User: The target is a DUF6634 family protein from Thioclava.

Target sequence: MAETRGVFEIVSFEDWIISLSTSTPSIEDLADAPLLQRWCPIKESGVPFVFGQVSGHPHLREGARIRTSPLMNMQPAKGWTRSCNRFYKLGERDDGFLAELRKDGRLAPSAHRLDPFY

Starting minibinder: PLMAIRETKRQIKETIRKLRKVWEKIKDTADKEEIGKVTKEEKKEQLKHYVELYQLGQKLKKLLKKLEDLENQ

A model of the two together, with the target as the first chain:
């Protein structure tokens, strides 16, 4: 189909930055995307993030505990989110992860669960 | 209407220019996402850049919506 068309196109920074909040992932994008399990959406200093345990990440060990870069597009009903870096698939949500992160000193005092935006 | 469209396009271009500068500061460190792999100082600096990036991104979304509305009369 026209899927390979993008491989030969020059993607401007302008088009790319706009796409972070507007684009739906292709089948290939989702197949390549890491999976976040035990995920918990957090707002920190006004910026939304997802914390979770990741699998299939190109640079991180299986089950690594991560905080994503800022969330530019959040579609939990569709099972994915887009950070500045990449799409992530979303597995099972675990808001109890927040308490664990606080205990470990991983959260700023102002961080809180991102709740009313679902 | 033509003046508002022109001004909105100018603001979009300026916002994208600022986004590019912030992205250059974070693109190489954005994959240091694993909790515990960065120092506390690196986390604080990263968060400053993330706040700026997110605020500019939200501004861009609003400007793009404004331009769409203006162009639809």
């Amino acid at each position: 189909m026209a899927e390979t068309r993008g491989v030969f196109e020059i993607v401007s920074f302008e088009d790319w930055i706009i796409s972070l909040s507007t684009s739906t992932p292709s089948i290939e994008d989702l197949a390549d995307a890491p999976l976040l399990q035990r995920w918990c959406p957090i707002k920190e200093s006004g910026v939304p993030f997802v914390f979770g345990q990741v699998s299939g990440h190109p640079h991180l060990r299986e089950g690594a505990r991560i905080r994503t870069s800022p969330l530019m597009n959040m579609q939990p009903a569709k099972g994915w989110t887009r950070s500045c870096n990449r799409f992530y698939k979303l597995g099972e949500r675990d808001d109890g992860f927040l308490a664990e992160l606080r205990k470990d000193g991983r959260l700023a005092p102002s961080a809180h669960r991102l709740d009313p935006f679902y | 209407p033509l003046m508002a469209i022109r001004e909105t396009k100018r603001q979009i271009k300026e916002t994208i220019r600022k986004l590019r500068k912030v992205w250059e500061k974070i693109k190489d460190t954005a994959d240091k996402e694993e909790i515990g792999k960065v120092t506390k100082e690196e986390k604080k600096e990263q968060l400053k850049h993330y706040v700026e990036l997110y605020q500019l991104g939200q501004k861009l979304k609003k400007l793009l919506k404004k331009l769409e509305d203006l162009e639809n009369q």

All structures and binding effects here are predicted, not measured.

Characterise the effect of changing binder glutamate 34 to alanine and tyrosine 50 to histidine.

Model: Unfavourable: predicted binding suffers greatly. Binder loop residue 34 loses its salt bridge to target Arg61, and neighbouring Ile35 loses its backbone hydrogen bond to target Arg65. His50, in the binder's second helix, keeps tyrosine's contacts with target Phe49, Ser69 and Pro70, though either change could be responsible.

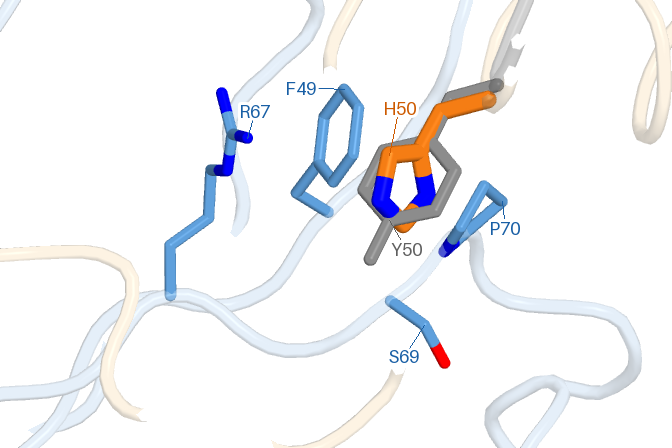
Tyrosine 50 to histidine, with the old side chain gray, the new orange, and target Phe49, Arg67, Ser69 and Pro70 blue. In every panel, a dashed line is a polar contact in that particular model; the discussion ignores those that don't recur across predictions.

User: I only have budget for improvements. Does isoleucine 35 to alanine with glutamine 46 to glutamate qualify?

Model: It doesn't; predicted binding goes down. Alanine gives up the loop's packing against target Phe51, Arg65, Ile66 and Arg106. In the second helix, Glu46 replaces a hydrogen bond to target Arg67 with a salt bridge, apparently without compensating.

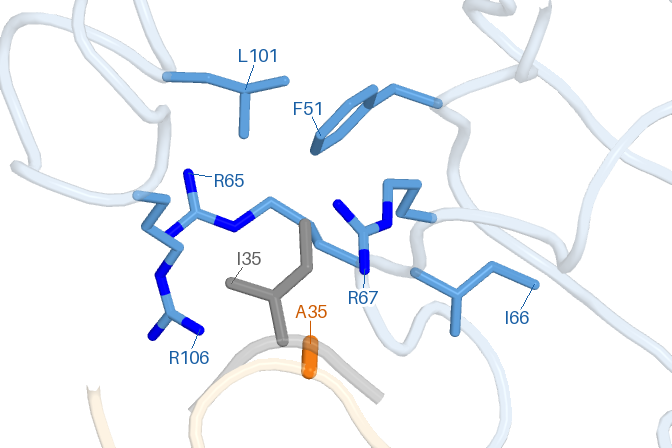
Isoleucine 35 to alanine, with target Phe51, Arg65, Ile66 and Arg106.

User: Would arginine 20 to glutamate with glutamate 33 to methionine help or hurt?

Model: Hurt, by prediction. Methionine cannot reproduce the loop glutamate's hydrogen bonds to target His57 and Tyr88, and the binder shifts position. Residue 20, in the first helix, still touches target Phe13.

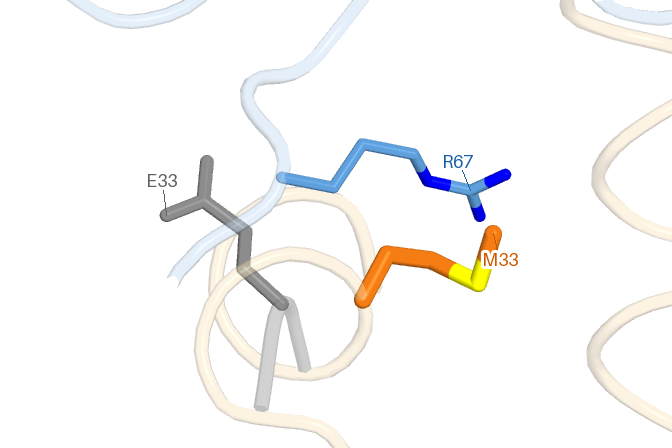
Glutamate 33 to methionine near target Arg67, with the old binder overlaid on the new pose.

User: What's the binding outcome of glutamate 33 to arginine with tyrosine 54 to glutamine?

Model: A large predicted reduction. The changes reverse a loop charge and remove a second-helix ring that lies against target Val47 and Pro48. The variant cannot be placed reliably, so its contacts offer no explanation.

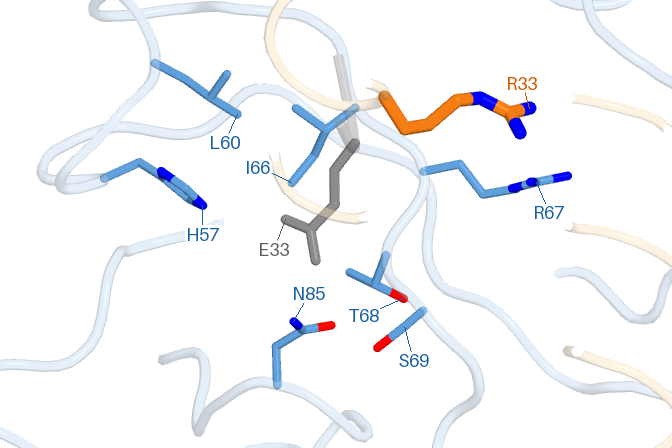
Glutamate 33 to arginine, overlaid on the earlier pose, with target His57, Ile66 and Arg67.

User: How do leucine 53 to phenylalanine and lysine 61 to glutamine affect the favourability of binding?

Model: It goes up in the prediction, and this becomes the parent sequence. Both sit in the second helix. Leucine reaches only target Cys84, whereas phenylalanine also meets Ile17, Leu20 and Met72, plausibly filling a hydrophobic pocket. Gln61 settles against target Ser21, which lysine only grazes, so both changes may contribute.

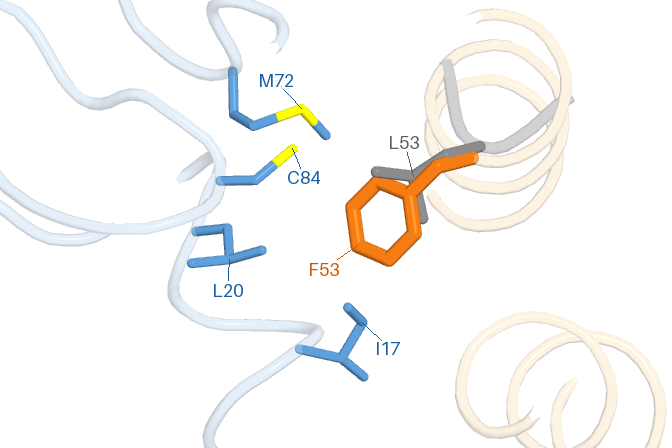
Leucine 53 to phenylalanine, with target Ile17, Leu20, Met72 and Cys84.

User: Would skipping glutamate 33 to glutamine with valine 38 to glutamine mean missing a better binder?

Model: Yes, it is predicted to bind better, and both changes join the parent sequence. Position 33 only brushes the target just before and after this change, and 38 has no stable contact. The benefit may be indirect: binder Asp31 trades bonds to target His59 and Arg86 for hydrogen bonds to His57 and the Ser69 backbone.

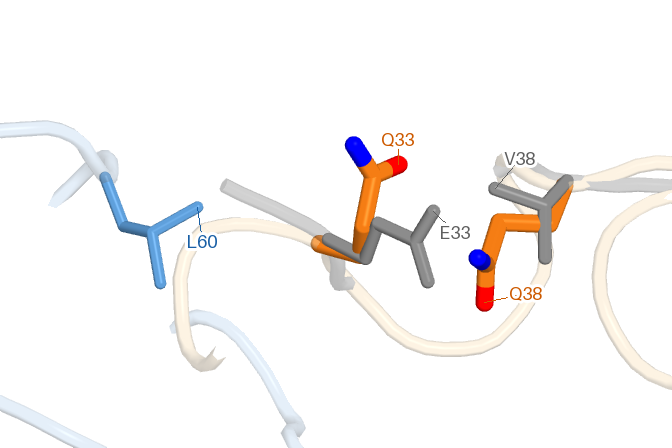
Glutamate 33 and valine 38 to glutamine, with target Leu60.

User: Characterise valine 51 to isoleucine with phenylalanine 53 to valine.

Model: Unfavourable: modelled binding suffers. Second-helix Ile51 keeps target Val47 and adds Ser45, but Val53 loses target Ile17, Leu20 and Met72, probably leaving that pocket underfilled.

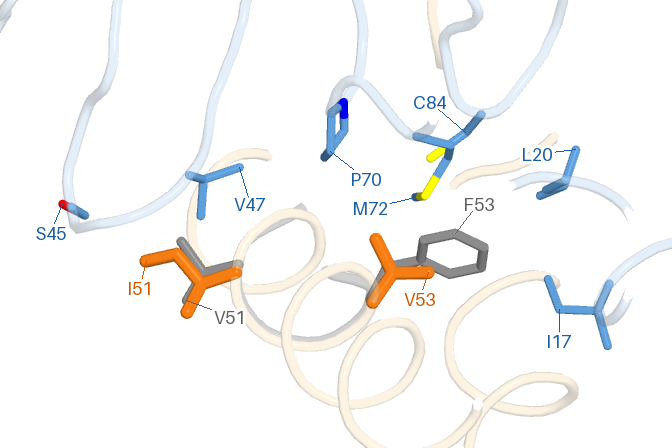
Phenylalanine 53 to valine and valine 51 to isoleucine, with target Ile17, Leu20, Val47 and Met72.

User: Does alanine 30 to lysine with aspartate 31 to tyrosine qualify for my budget?

Model: It doesn't; predicted binding falls. The parent's Asp31 hydrogen-bonds to target His57, Ser69, Ser83 and Tyr88, a hydroxyl-rich site suited to a small carboxylate. Tyrosine finds no lasting contact, perhaps because it is too bulky. Loop residue 30 only skims target Asn85 either way.

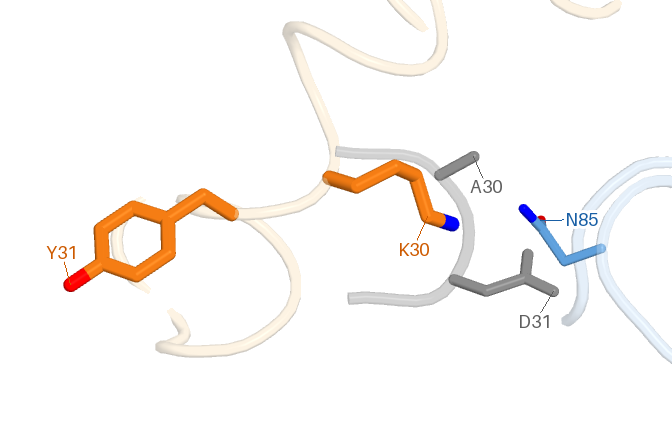
Aspartate 31 to tyrosine and alanine 30 to lysine near target Asn85, with the old binder overlaid on the new pose.

User: Would glutamate 34 to aspartate with valine 51 to threonine help or hurt?

Model: Hurt, as modelled. The shorter Asp34 keeps the salt bridge to target Arg61 but loses Ala64, while binder Asp31 loses its hydrogen bonds to target Ser69. Thr51 still meets target Val47, though a hydroxyl may suit that nonpolar neighbour less well.

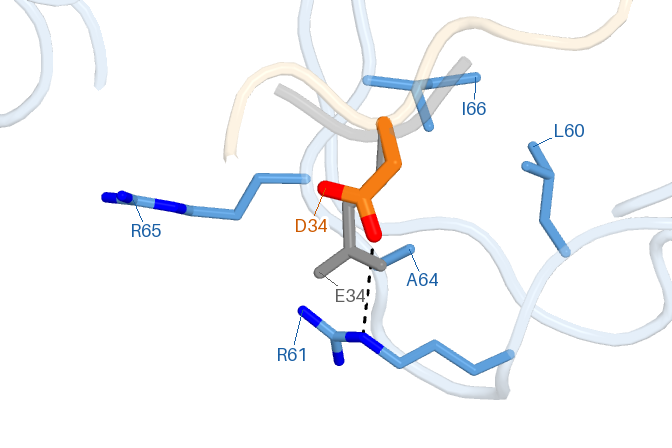
Glutamate 34 to aspartate, with target Arg61 and Ala64.

User: What's the outcome of isoleucine 35 to phenylalanine with glycine 36 to tyrosine?

Model: No meaningful shift in predicted binding, so the parent sequence stays. Phe35 preserves much of isoleucine's packing and the backbone bond to target Arg65. Tyr36 rests against target Arg65, Leu101 and Arg106, where glycine hardly reaches. Binder Lys37 approaches target Arg61, and repulsion might offset the added packing.

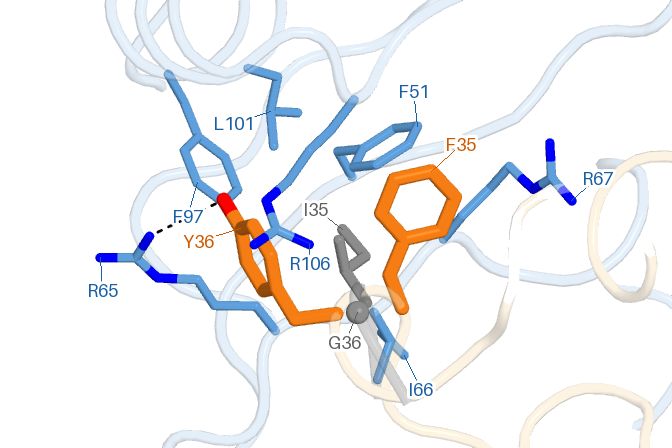
Isoleucine 35 to phenylalanine and glycine 36 to tyrosine, with target Phe51, Arg65, Leu101 and Arg106.

User: How do tryptophan 23 to histidine and aspartate 31 to tryptophan affect the favourability of binding?

Model: It is predicted to go down. First-helix His23 keeps target Phe13 and Trp16 but loses Cys84. Trp31 leaves aspartate's polar site and merely grazes target Leu60. Binder Gln33 picks up hydrogen bonds to target Asn85 and Tyr88, seemingly an inadequate substitute.

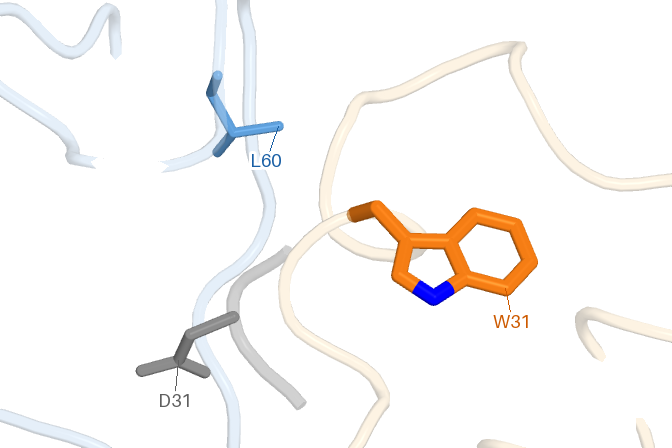
Aspartate 31 to tryptophan near target Leu60, with the old binder overlaid on the new pose.

User: Would skipping phenylalanine 53 to leucine with leucine 64 to phenylalanine mean missing a better binder?

Model: No, drop it; predicted binding declines sharply. Leu53 retains only target Cys84, again suggesting that the pocket favours a ring. Further along the helix, residue 64 switches from target Ile18 to Ile17, and binder Ile16 loses target Glu14 and Ile18, so crowding may contribute too.

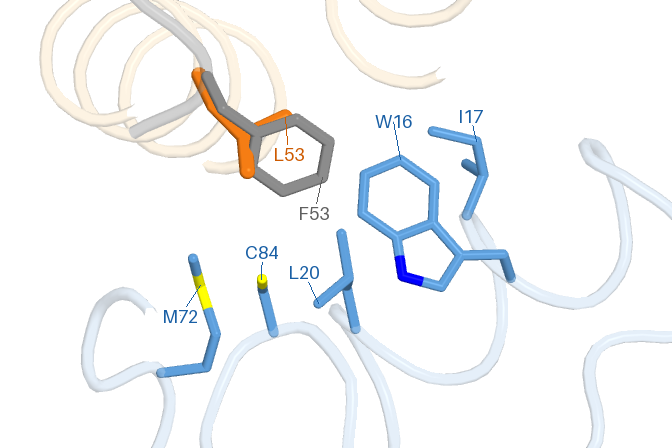
Phenylalanine 53 to leucine, with target Ile17, Leu20, Met72 and Cys84.

User: Characterise binder glutamine 46 to glutamate with leucine 60 to glutamine.

Model: Neutral: predicted binding is essentially unaltered, and the parent sequence stays. Glu46 turns a marginal contact with target Arg67 into a salt bridge, while second-helix residue 60 loses target Ile17 and Ile18. These effects may cancel, or both may be small.

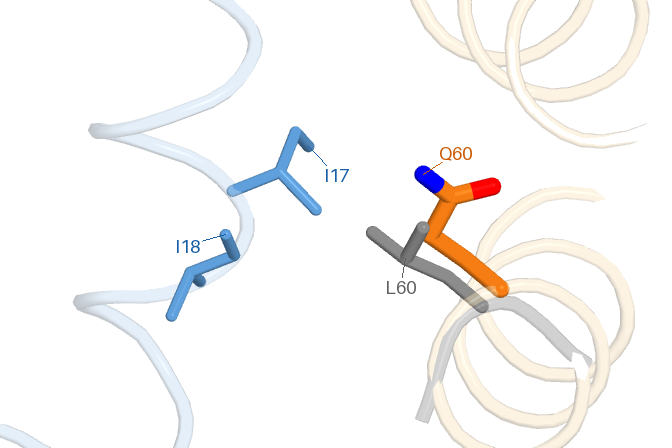
Leucine 60 to glutamine, with target Ile17 and Ile18.

User: Does isoleucine 35 to methionine with tyrosine 50 to phenylalanine earn a place in my budget?

Model: It doesn't; computed binding goes down. Met35 keeps isoleucine's partners and adds target Leu101, and Phe50 keeps tyrosine's, so local contacts don't explain the decline. Binder Asp31 does lose its hydrogen bonds to target Ser69, which may matter.

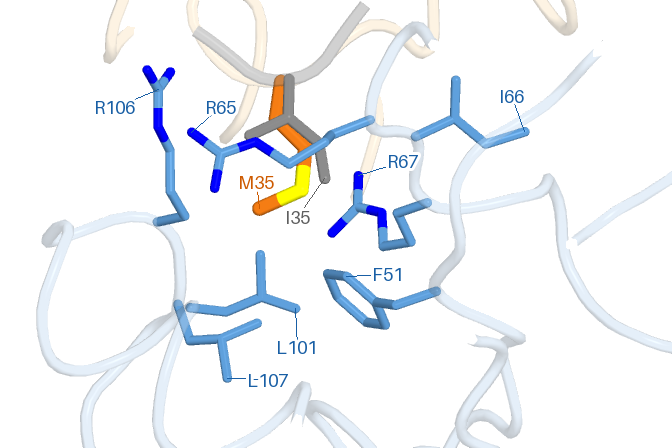
Isoleucine 35 to methionine, with target Phe51, Ile66, Leu101 and Arg106.

User: Would glutamate 34 to arginine with valine 51 to phenylalanine help or hurt?

Model: Hurt, according to the prediction. Arg34 replaces the salt bridge to target Arg61 with a probably repulsive pairing of positive charges. The larger binder Phe51 still meets only target Val47, and binder Asp31 again loses its bonds to target Ser69.

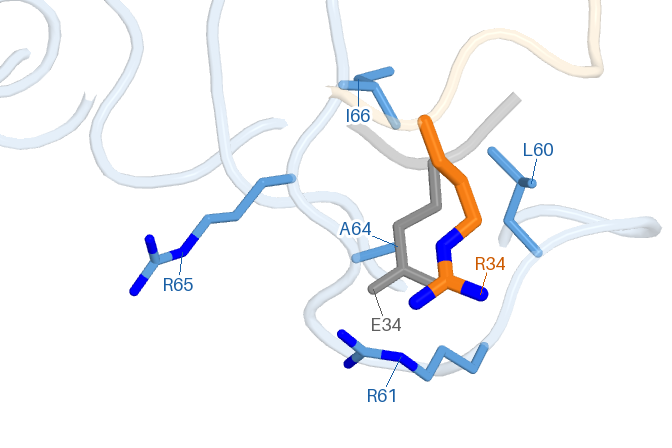
Glutamate 34 to arginine, with target Leu60, Arg61 and Ala64.

User: What's the outcome of aspartate 31 to glutamate with tyrosine 50 to tryptophan?

Model: A predicted reduction. Glu31 bonds to target His57, Asn85 and Arg86 but gives up Ser69, Ser83 and Tyr88, suggesting that length matters as well as charge. Trp50 adds target Cys84 while binder Trp23 loses it, so this trial cannot single out either change.

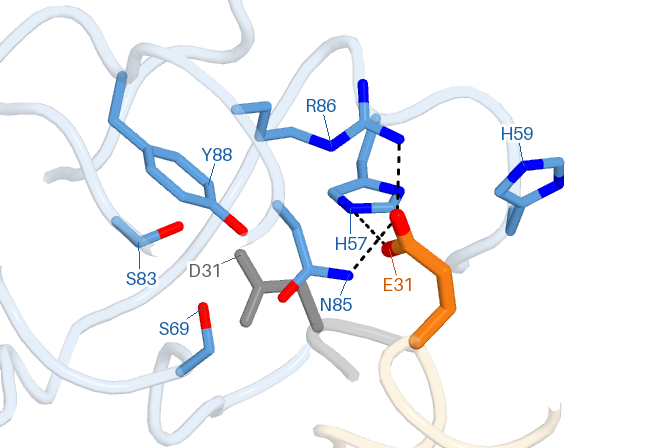
Aspartate 31 to glutamate, with target His57, Ser69, Asn85 and Arg86.

User: How do leucine 19 to valine and aspartate 31 to tryptophan affect the favourability of binding?

Model: It goes down, as computed. First-helix Val19 keeps leucine's contacts with target Phe13 and Ile17. Trp31 again forfeits aspartate's hydrogen bonds, which seems the likelier cause.

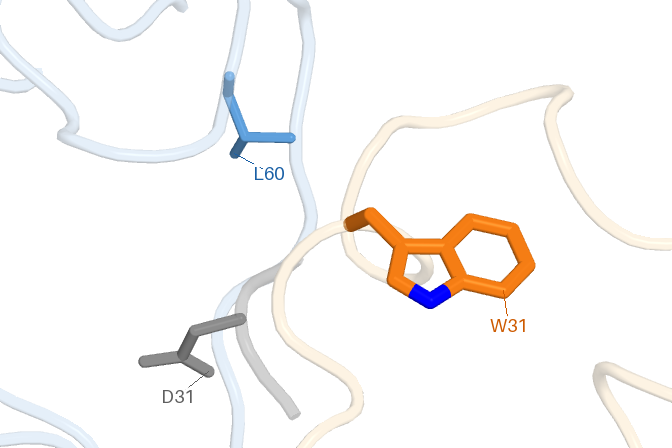
Aspartate 31 to tryptophan beside target Leu60, with the old binder superimposed on the new pose.

User: Would skipping aspartate 31 to histidine with glutamine 61 to serine mean missing a better binder?

Model: No, drop it; binding is expected to decline. Although polar, His31 also misses aspartate's site and only brushes target Leu60. The shorter Ser61 keeps little of glutamine's contact with target Ser21.

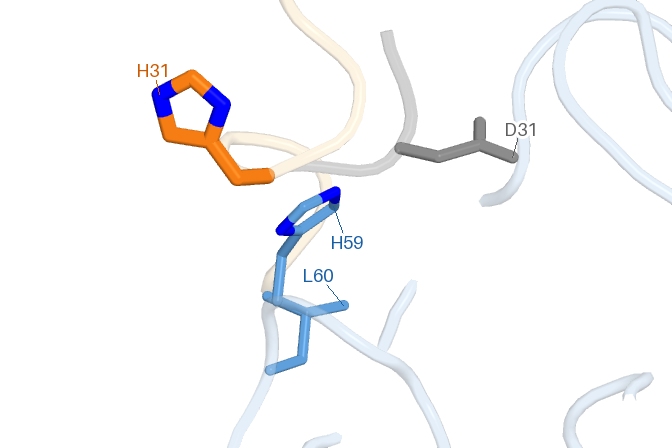
Aspartate 31 to histidine near target His59 and Leu60, with the old binder overlaid on the new pose.

User: Characterise aspartate 31 to phenylalanine with tyrosine 54 to histidine.

Model: Unfavourable: predicted binding suffers. The Phe31 ring cannot supply aspartate's hydrogen bonds and scarcely reaches the target. His54 holds target Val47 and Pro48 but loses Pro70 and Met72. Both losses plausibly contribute.

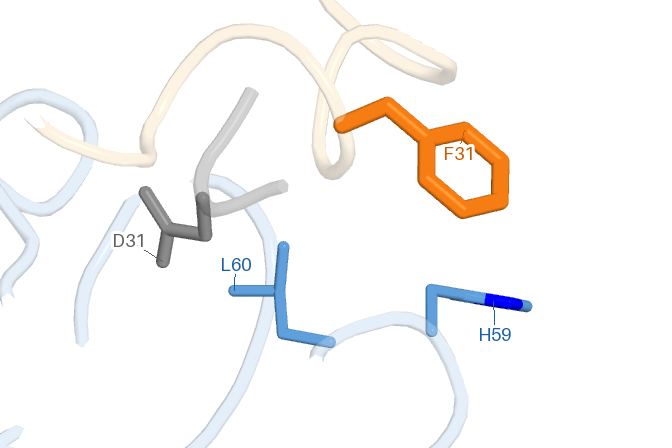
Aspartate 31 to phenylalanine near target His59 and Leu60, with the old binder overlaid on the new pose.

User: Which design is best overall?

Model: The parent sequence from the sixth trial, predicted to bind far better than the start. It carries glutamate 33 to glutamine, valine 38 to glutamine, leucine 53 to phenylalanine and lysine 61 to glutamine.

Final sequence: PLMAIRETKRQIKETIRKLRKVWEKIKDTADKQEIGKQTKEEKKEQLKHYVEFYQLGQKLQKLLKKLEDLENQ

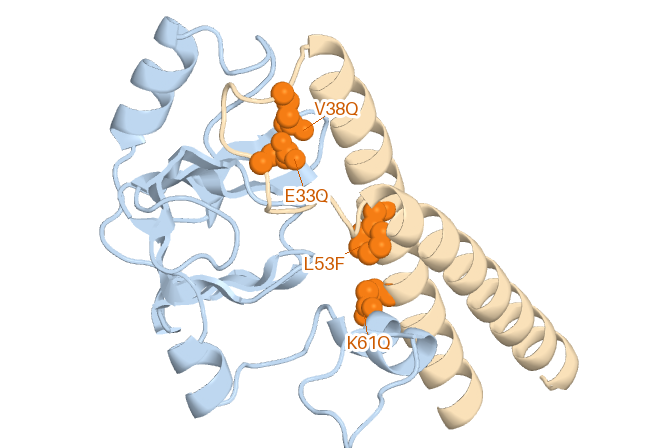
The final complex, with the target pale blue, the binder pale orange and side chains that differ from the start as orange spheres.

User: What does this target want from a binder?

Model: The predictions favour hydrophobic helix faces alongside a closely fitted loop, although the changes come in pairs, so individual preferences are inferred.

On the binder's first helix, Ile16, Leu19 and Trp23 gather around target Phe13. On the second, phenylalanine is favoured at 53, against target Ile17, Leu20, Met72 and Cys84. Binder Tyr50, Val51 and Tyr54 cover the patch around target Val47, Phe49 and Pro70, and Gln61 meets target Ser21.

In the loop, the predictions favour aspartate at 31 for target Ser69, Ser83 and Tyr88, glutamate at 34 for target Arg61, and a sizeable hydrophobic residue such as isoleucine at 35 for target Phe51 and Ile66. Glutamines at 33 and 38 are favoured as a pair despite little direct contact.

Avoid rings or a longer side chain at 31, smaller residues at 53, alanine at 35, and shortening, removing or reversing the acid at 34. Extra contacts alone do not ensure better predicted binding, particularly when the hydrogen bonds of binder Asp31 are disturbed.